# An antibody Fv against a rosid DUF538 protein

Target, a DUF538 domain-containing protein from rosids: MQKAAAAKRLLTKELKSKAEVYHGDKVCREKFCLLLAEKGLPEGLLRIENIEEYGYVKEIGFVWLKLEKKKEHRFDNIVVCYDSIVTAYVEPNKIKNLTGVKAKEFLVWFTLNEICVRSPPEGSIITFKSFVGLSMSFPFSFFKPT

Starting antibody, heavy and light variable domains: VH: QVQLQESGAEVMKPGASVKISCKATGYSSGFLYLEWMKQRPGGGLEYIGEIAPLRGITYYNEKFKGKATFTADTSSNTAYMQLSSLTSEDSAVYYCARLHSGYGYWGQGTTLTVSS VL: DIELTQSPATLSVTPGDSVSLSCRASQSVRNSFHWYQQKSHEPPRLLIKYISYRESGIPSRFSGSGSGTDFTLSINSVETEDFGMYFCGQGFQAPRTFGGGTKLEIK

Predicted complex (target, then binder):
């Protein structure tokens, strides 16, 4: 815990110096949605209001979102909860090392670690993976823009 | 590849209790949650409830509260459903399943016959 | 509880016929709607998930369509192995519920 927190703080300082940083909901939303689209990820993953800050380190794909407060949103049969600070590494069709996001199906919450997209012949599927190794797969369309 | 193996068929008398097991294999990280269903002869499927042992959560359909009790042994990746105060209405095939999040894993079913 | 009503209860057909099975939900289940096949003395088998996504290994003659409350399973050119029971099921909210089933039988 302490070792991970210290390493995270150190990485953030170096990463912030190399990051494109945006402030204000409109700009943050626009830029993050463009990144998601560029990487083949559903733009509708960002259905939260009042984004205070978005940072992106292109060199390594590191991103962070700072939200006004903890938020949640329903995507069909699941509820996704976002902490006020969300971090991840973004790759083509994948978000890895995700922090600050949980999903709920029925009565059970899962802390998410990874999101990936696959495109079998039947249509695109988005898969959420938890820290405990559970995978949850849903149609990509669950997360398309409104 | 996940496989769900249930315990064998049971013949029980009214008033007794029975415990059905469901062993999960092929999980890379352990057994997190499992659903239970009832199917009477010629009938549809009824959801009894679910258990998430690592979260300490059980949920019972109101229709089965007091009838079904879920437990689990995480060290052996095995879930259990106990049915109490058995009557002829409890005669059915019982399935464990993992259906959440786009899965379609079903146990082979456990036939319970309650005869007077 | 969300009620799922399947129709018809029984569908008698000759191999080669194309058929449609209907399922109606008492309220919207969004996209959390699935079709299962059950042959005699077997557990249910997932055919189609999230309305229209075929499970791995399911032949392309099976297709699903619909939205919200009205859903259809179509079988193009029924084969002898397709006879059995078909159930719809919803995973939108607890408790999970299933339709009463449609029996597909040989004419």
């Amino acid at each position: 815990m302490q070792k991970a927190a210290a390493a995270k703080r150190l990485l953030t300082k170096e990463l912030k110096s190399k990051a494109e940083v945006y402030h204000g909901d409109k700009v943050c939303r626009e830029k993050f949605c463009l990144l998601l689209a560029e990487k083949g990820l559903p733009e509708g993953l960002l259905r939260i209001e009042n984004i205070e800050e978005y940072g992106y380190v292109k060199e390594i794909g590191f991103v962070w979102l700072k939200l006004e407060k903890k938020k949640e949103h329903r995507f069909d049969n699941i509820v996704v909860c976002y902490d006020s600070i969300v971090t991840a590494y973004v790759e083509p069709n994948k978000i890895k090392n995700l922090t600050g996001v949980k999903a709920k199906e029925f009565l059970v919450w899962f802390t998410l670690n990874e999101i990936c997209v696959r495109s079998p012949p039947e249509g695109s599927i988005i898969t959420f993976k938890s820290f405990v190794g559970l995978s949850m797969s849903f149609p990509f369309s669950f997360f398309k823009p409104t | 590849q996940v496989q769900l193996q249930e315990s064998g068929a049971e013949v029980m008398k009214p008033g007794a209790s029975v415990k059905i097991s469901c062993k999960a294999t092929g999980y890379s990280s352990g057994f997190l949650y499992l659903e239970w269903m009832k199917q009477r002869p010629g009938g549809g499927l009824e959801y009894i409830g679910e258990i998430a042992p690592l979260r300490g959560i059980t949920y019972y359909n109101e229709k089965f509260k007091g009838k079904a009790t879920f437990t689990a042994d995480t060290s052996s990746n095995t879930a259990y459903m106990q049915l109490s105060s058995l009557t002829s209405e409890d005669s059915a095939v019982y399935y464990c399943a993992r259906l959440h999040s786009g899965y379609g894993y079903w146990g082979q079913g456990t036939t319970l016959t309650v005869s007077s | 509880d969300i009620e799922l009503t399947q129709s018809p209860a029984t569908l008698s057909v000759t191999p080669g016929d194309s058929v449609s099975l209907s399922c109606r939900a008492s309220q919207s289940v969004r996209n959390s709607f699935h079709w299962y096949q059950q042959k005699s003395h077997e557990p249910p088998r997932l055919l189609i998930k999230y309305i229209s996504y075929r499970e791995s290994g399911i032949p392309s003659r099976f297709s699903g369509s619909g939205s919200g409350t009205d859903f259809t399973l179509s079988i193009n050119s029924v084969e002898t192995e397709d006879f059995g029971m078909y159930f719809c099921g919803q995973g939108f909210q607890a408790p999970r519920t299933f339709g009463g089933g449609t029996k597909l039988e040989i004419k």

## The site

The antibody met a surface made largely of strands and loops. Its heavy chain lay along target Glu105 to Phe110 and Val132 to Ser137. Its light chain covered the polar target pair Asp76 and Asn77 and a greasy patch formed by Phe138, Pro139 and Phe142. Both chains reached target Phe106.

Residues are numbered sequentially along each chain, not by an antibody convention. All structures and effects on binding were computed, not measured. Each design was built on, and compared with, the best so far, called the incumbent.

## Around target Phe110, Asp76 and Phe138

The first design, heavy Tyr33Phe/light Arg30Tyr, came out level with the incumbent in the prediction. Without its hydroxyl, the heavy-chain ring still lay against target Phe110 and also reached Val108. Light Arg30 had rested on target Asp76, which the tyrosine only grazed. A small gain may have offset a small loss, and neither replacement was kept.

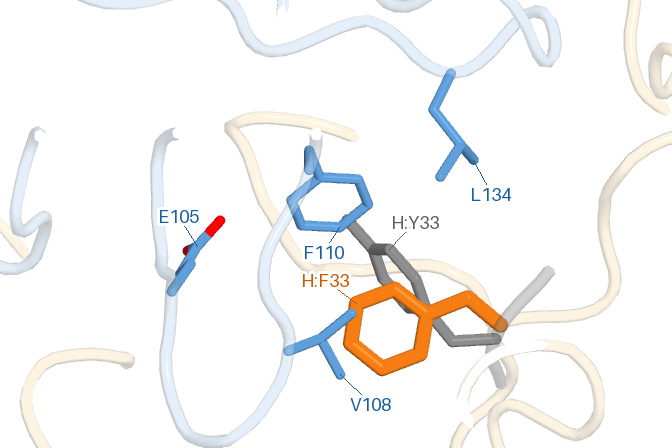
Heavy Tyr33Phe near target Val108 and Phe110, with the old side chain in gray, the new one in orange and target residues in blue. These views use one predicted model apiece and draw its polar contacts as dashes; the text goes by what most predictions agree on, which may be fewer bonds.

Light Asn31His/Gln93Lys was predicted to be harmless but no improvement, and was set aside. Histidine, which like asparagine can donate a hydrogen bond, preserved the bonds to target Asp76 and the contact with Phe142. Light 93 only brushed target Phe106 with either side chain.

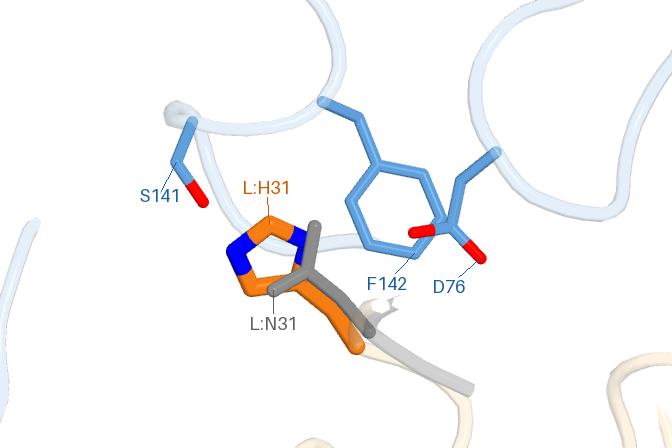
Light Asn31His beside target Asp76 and Phe142.

Heavy Tyr33Thr/light Tyr50Gln was disfavored by the calculation. No reliable pose emerged, so only the old contacts could be read. Heavy Tyr33 had touched target Phe110, while light Tyr50 had bonded to the backbone of target Ser137 and covered Phe138, Pro139 and Phe142. Glutamine would offer that patch little hydrophobic surface, a plausible cost, though the replacements were not separated.

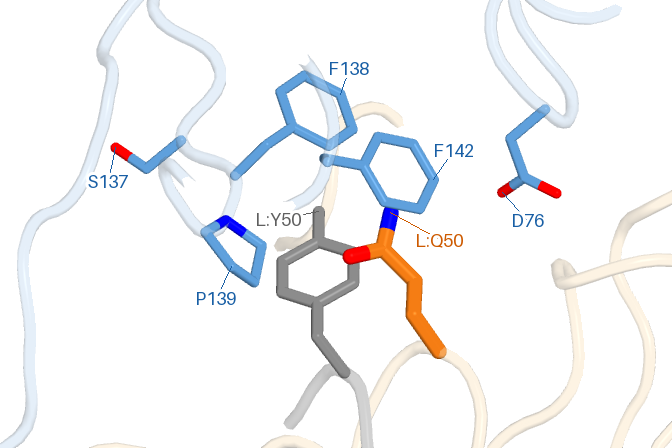
Light Tyr50Gln with target Ser137, Phe138, Pro139 and Phe142.

Heavy Tyr33His alone made no clear difference to predicted binding and was dropped. The smaller ring met target Val108 instead of Phe110. Light Tyr53 gained a hydrogen bond to the backbone of target Ser124, while heavy His100 lost one to target Glu105. The contact with Phe110 thus appeared dispensable.

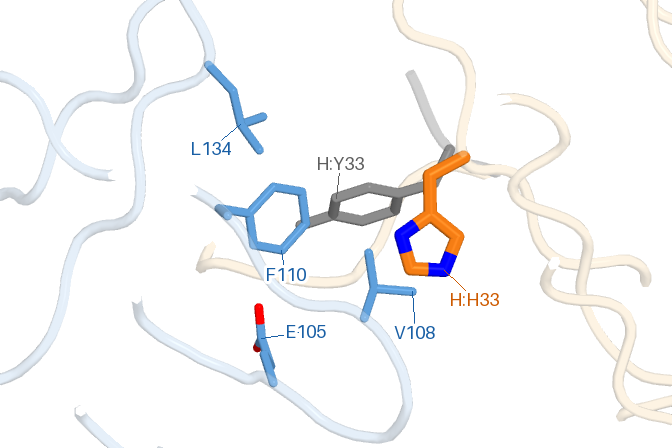
Heavy Tyr33His near target Val108 and Phe110.

## The aromatic contacts and the light-chain rim

Heavy Tyr59Arg was predicted to impair binding. The tyrosine had lain against target Leu107, and the arginine design had no dependable pose. A flexible, charged side chain was probably a poor substitute for a flat ring on this nonpolar surface.

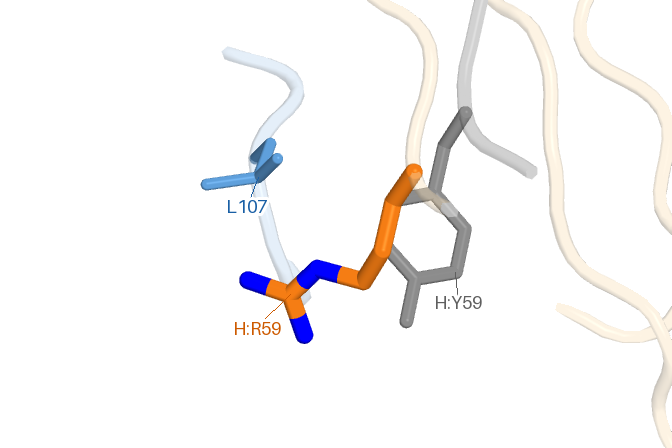
Heavy Tyr59Arg beside target Leu107.

The design combining heavy Tyr103Phe with light Tyr53Ser/Phe92Leu came out behind in the prediction. Phenylalanine lacked the hydroxyl with which heavy Tyr103 could bond to the backbone of target Ser135. Serine gave up a ring that had covered target Glu122, Gly123 and Pro139, and leucine replaced another over Asp76 and Asn77. With the pose uncertain, no single replacement could be blamed.

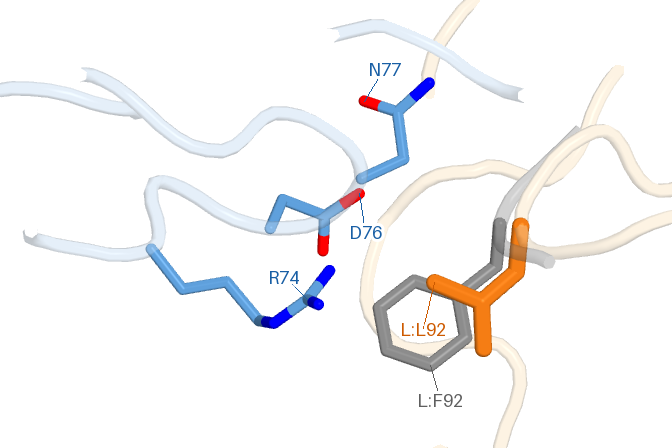
Light Phe92Leu near target Arg74, Asp76 and Asn77.

Light Tyr53Thr/Phe92Tyr/Ala94Leu was predicted to be harmful, and its pose too was unresolved. Threonine shortened the reach of light 53 toward target Pro139, tyrosine added a hydroxyl near Asp76 and Asn77, and leucine added bulk where alanine already touched Phe106. Lost packing or crowding could each have been responsible.

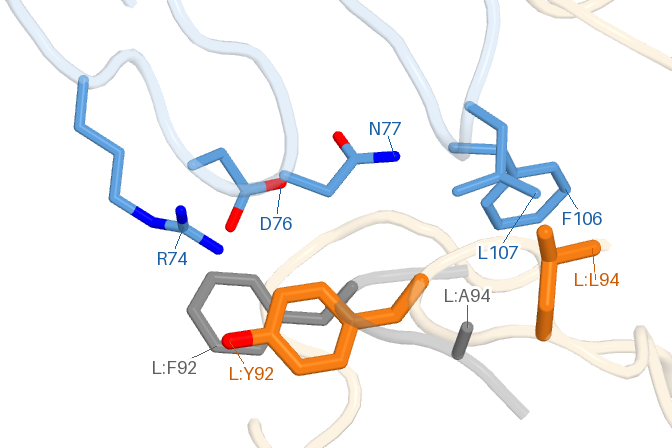
Light Phe92Tyr/Ala94Leu with target Asp76, Asn77, Phe106 and Leu107.

The calculation was indifferent to light Arg54Ile. Arginine had only skimmed target Glu122, and isoleucine made no lasting contact. Neighboring light Tyr53 slipped off target Gly123 without evident cost. The starting antibody remained the incumbent.

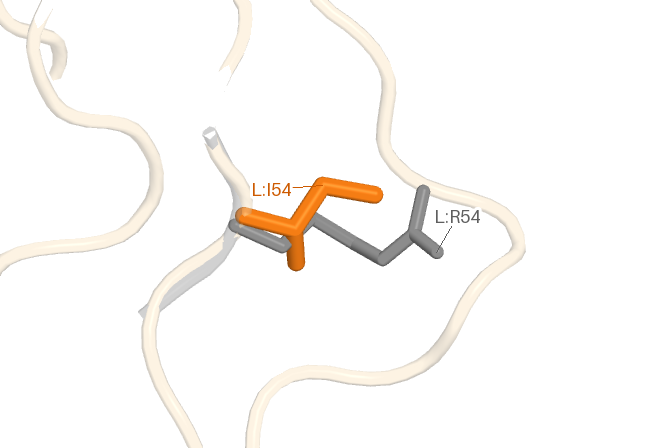
Light Arg54Ile, with the old binder overlaid on the new pose and no target residue near enough to draw.

## The heavy chain along target Phe106 to Trp109

Heavy Phe31Leu/Tyr33Ala came out far ahead in the prediction and became the incumbent. Heavy 31 made no stable target contact before or after, and Ala33 gave up target Phe110 and scarcely reached Val108. The notable changes were nearby. Heavy Glu50 now packed against target Phe106 and Leu107, and heavy Ala52 moved from Val108 to Leu107. Heavy Ile57 also left Val108, and heavy Arg55 lost its bond to the backbone of target Trp109.

Removing bulk may have let the heavy chain settle onto Phe106 and Leu107. Neither replacement was tested alone, however, and the similarly small threonine at heavy 33 had belonged to a disfavored pair.

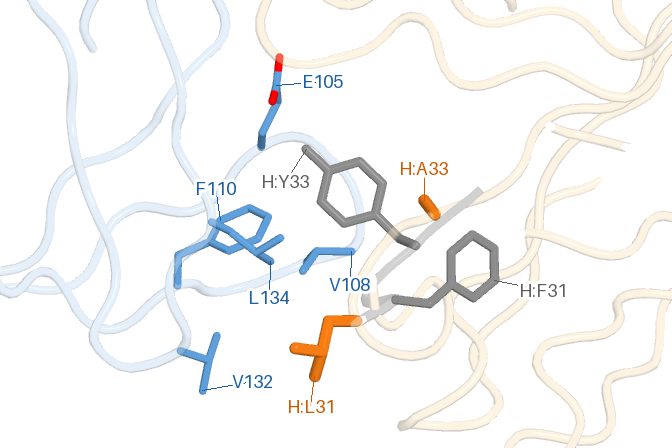
Heavy Tyr33Ala/Phe31Leu near target Val108, Phe110, Val132 and Leu134.

Heavy Arg55Glu was disfavored by the calculation. By now the arginine had no persistent target contact, and glutamate only grazed target Trp109. Yet heavy Glu50 and Ala52 lost target Leu107, heavy Tyr59 lost Phe106, and light Arg30 came near the like-charged target Arg74. Contacts gained with target Ser135 and Asn77 evidently did not compensate. The charge reversal seemed to act indirectly, by a route the contacts did not reveal.

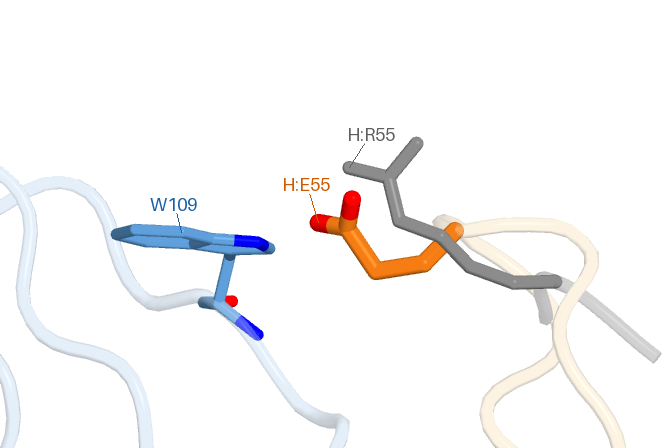
Heavy Arg55Glu beside target Trp109.

Heavy Leu32Val/Glu50Ser was predicted to impair binding severely. Valine kept leucine's contact with target Leu134, but serine hardly reached Phe106 and Leu107. The pose shifted: heavy Ala52 and Ile57 left Leu107, and heavy Tyr47 took over from Tyr59 on Phe106. Hydrogen bonds formed to the backbone of target Trp109 and Glu105 did not rescue it. The likelier cause was the loss of glutamate's length, since even a charged side chain can pack through its carbon stem, though the valine may have contributed.

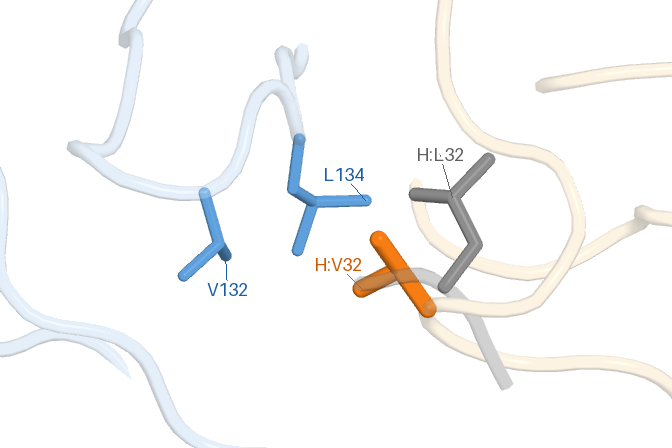
Heavy Leu32Val near target Val132 and Leu134, with the old binder overlaid on the new pose.

## The light chain at target Pro139 and Asp76

Light Tyr53Leu was predicted to improve binding and was carried forward. In the incumbent, tyrosine had stretched across target Glu122, Gly123, Ile125 and Pro139 and bonded to the backbone of Ser124. Leucine kept Ile125 and Pro139 and added Ser137 and Phe138. Nearby, light Tyr50 left Pro139, and light Ser32 exchanged a bond to target Asp76 for one to Asn77.

A branched hydrocarbon apparently fitted this mostly nonpolar patch well enough to outweigh the lost bond to Ser124. Serine and threonine, tried only in disfavored combinations, may have been too short and polar to do the same.

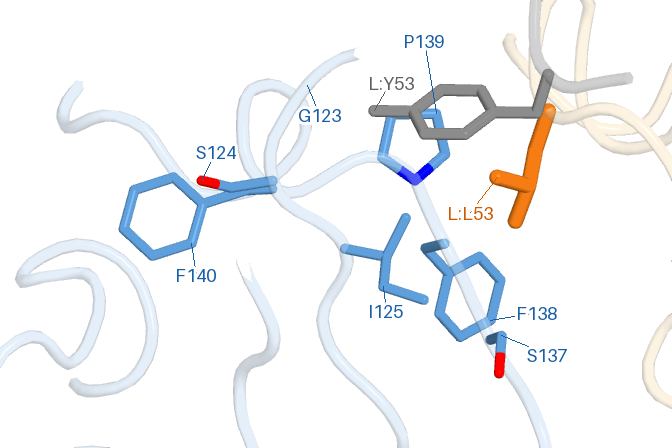
Light Tyr53Leu among target Ile125, Ser137, Phe138 and Pro139.

Heavy Leu54Arg with light Asn31His/Phe92Leu was favored by the calculation, and this design became the incumbent. Heavy 54 stayed clear of the target. Light His31 retained the bonds to target Asp76 and the contact with Phe142 while also reaching Phe75. Light Leu92 covered target Asp76 and Asn77 as phenylalanine had, although light Ser32 lost its bond to Asn77.

The added aromatic contact was a possible source of the gain, but no replacement was isolated. His31 had earlier appeared in a neutral design, and Leu92 in a disfavored one.

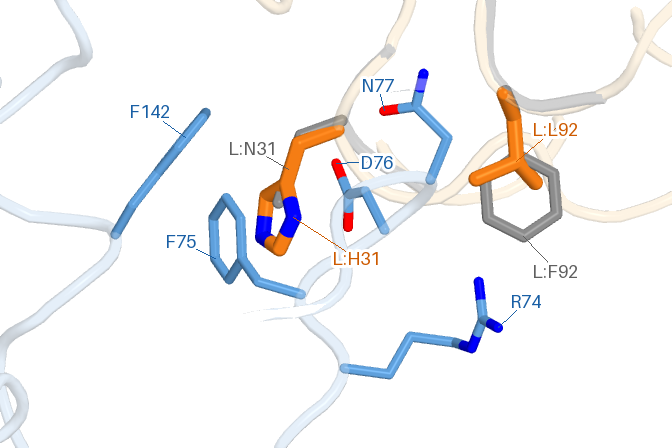
Light Asn31His/Phe92Leu with target Phe75, Asp76, Asn77 and Phe142.

## Around target Leu107, Val132 and Asn77

Heavy Ile57Met was predicted to be harmless, with no advantage over the incumbent. Both side chains lay against target Leu107, suggesting that hydrophobic character mattered more than branching here. Isoleucine stayed.

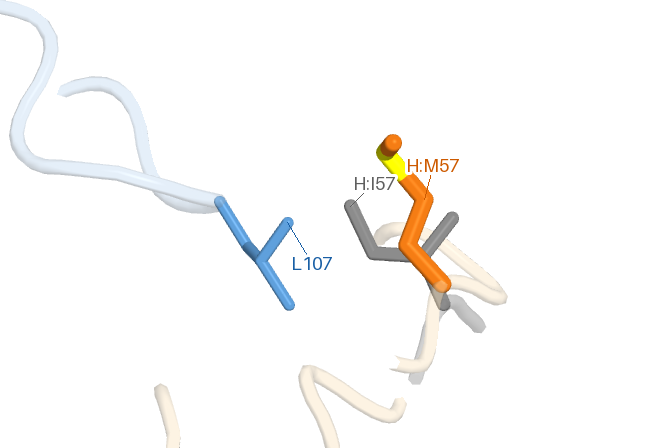
Heavy Ile57Met beside target Leu107.

Heavy Ser29Arg/light Arg54Asn came out about even in the prediction and was not adopted. Heavy Arg29 still touched target Val132 but lacked serine's hydrogen bond to its backbone. Light Asn54 gave up a marginal contact with target Glu122, as isoleucine had.

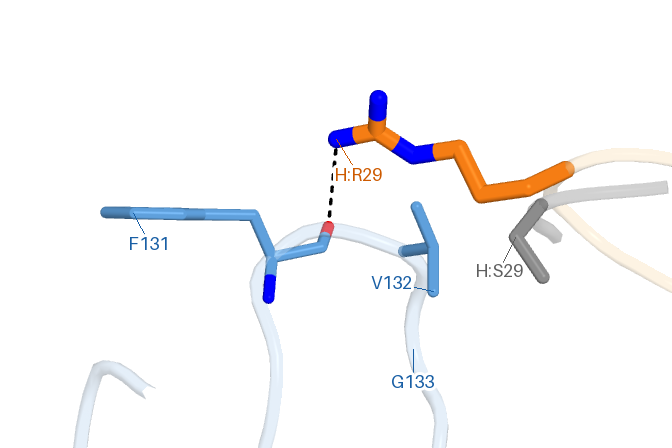
Heavy Ser29Arg near target Phe131, Val132 and Gly133.

Heavy Ser29Arg by itself likewise left predicted binding much the same, and serine was retained. The packing against target Val132 again survived without the hydrogen bond. That bond was probably worth little, as is common where water can take a partner's place.

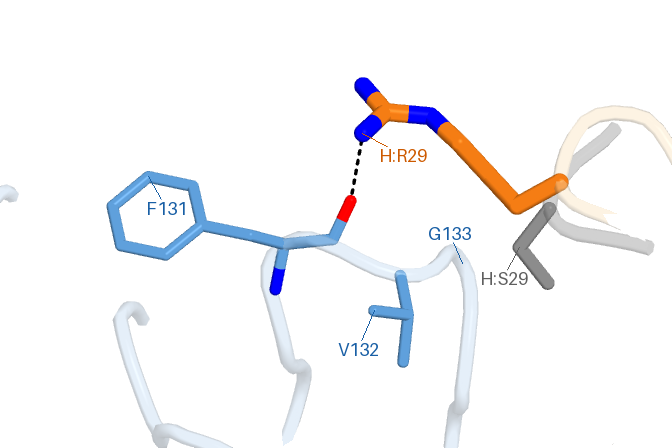
Heavy Ser29Arg as a single replacement, with target Phe131, Val132 and Gly133.

The design carrying heavy Tyr59Phe and light Ser52Ala/Leu92Tyr fell far behind in the prediction. Heavy Phe59 still met target Phe106, light Tyr92 still covered Asp76 and Asn77, and light Ala52 lost only a faint touch on Pro139. Light His31 left target Phe75, while light Ser32 and Tyr50 gained contacts with Asn77 and Ser137, respectively. These modest changes did not explain so large a drop. Both designs containing light Tyr92 were disfavored, but each included other replacements.

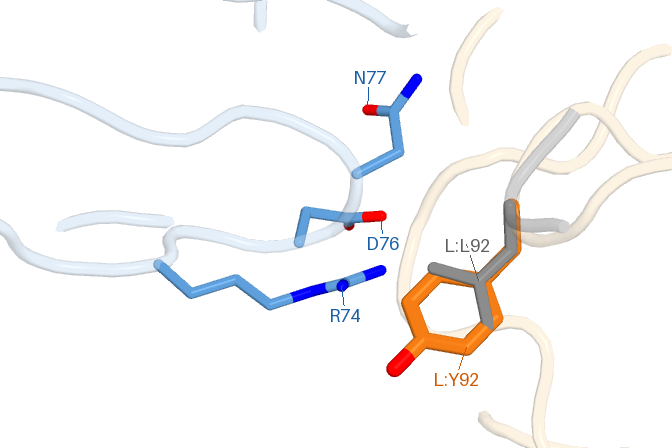
Light Leu92Tyr near target Arg74, Asp76 and Asn77.

## What the target asks of a binder

The best design carried heavy Phe31Leu/Tyr33Ala/Leu54Arg and light Asn31His/Tyr53Leu/Phe92Leu. It came out far ahead of the starting antibody in the prediction, with a confidently modelled interface.

Its sequence: VH: QVQLQESGAEVMKPGASVKISCKATGYSSGLLALEWMKQRPGGGLEYIGEIAPRRGITYYNEKFKGKATFTADTSSNTAYMQLSSLTSEDSAVYYCARLHSGYGYWGQGTTLTVSS VL: DIELTQSPATLSVTPGDSVSLSCRASQSVRHSFHWYQQKSHEPPRLLIKYISLRESGIPSRFSGSGSGTDFTLSINSVETEDFGMYFCGQGLQAPRTFGGGTKLEIK

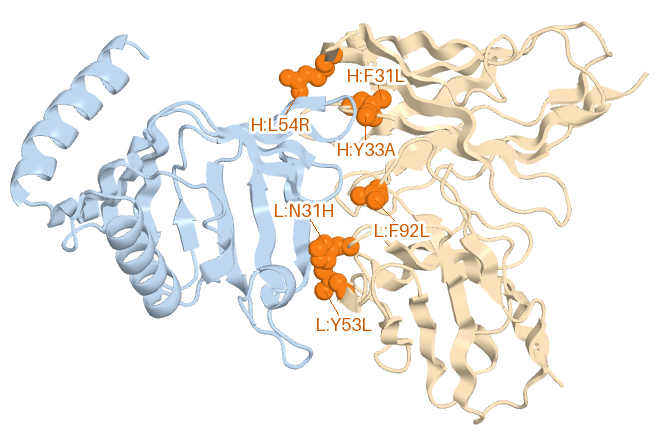
The whole final complex, with the target in pale blue, the binder in pale orange and the side chains that differ from the start as orange spheres.

The predictions favored close packing around target Phe106 and Leu107. This came from a long side chain at heavy Glu50, a small one at Ala52, isoleucine or methionine at 57 and tyrosine at 59, with heavy His100 and light Ala94 also meeting Phe106. Alanine at heavy 33, paired with leucine at 31, accompanied the largest predicted gain.

On the target's Ile125, Phe138, Pro139 and Phe142 patch, the calculation preferred leucine at light 53, alongside the ring of Tyr50. Target Asp76 and Asn77 took polar partners: histidine or asparagine at light 31, a salt bridge from light Arg30 and the backbone of light Gly91, with Leu92 packed beside them. Heavy Ser101 and Tyr103 supplied hydrogen bonds to target Glu105 and the Ser135 backbone, though neither was varied alone. Heavy 29 and light 54 tolerated change without benefit.

The predictions argued most directly against arginine at heavy 59 and glutamate at heavy 55. Less certainly, because they came in combinations, they argued against serine at heavy 50, glutamine at light 50, short polar residues at light 53 and tyrosine at light 92. Overall, they favored a snug fit on the target's nonpolar patches over extra hydrogen bonds at the rim.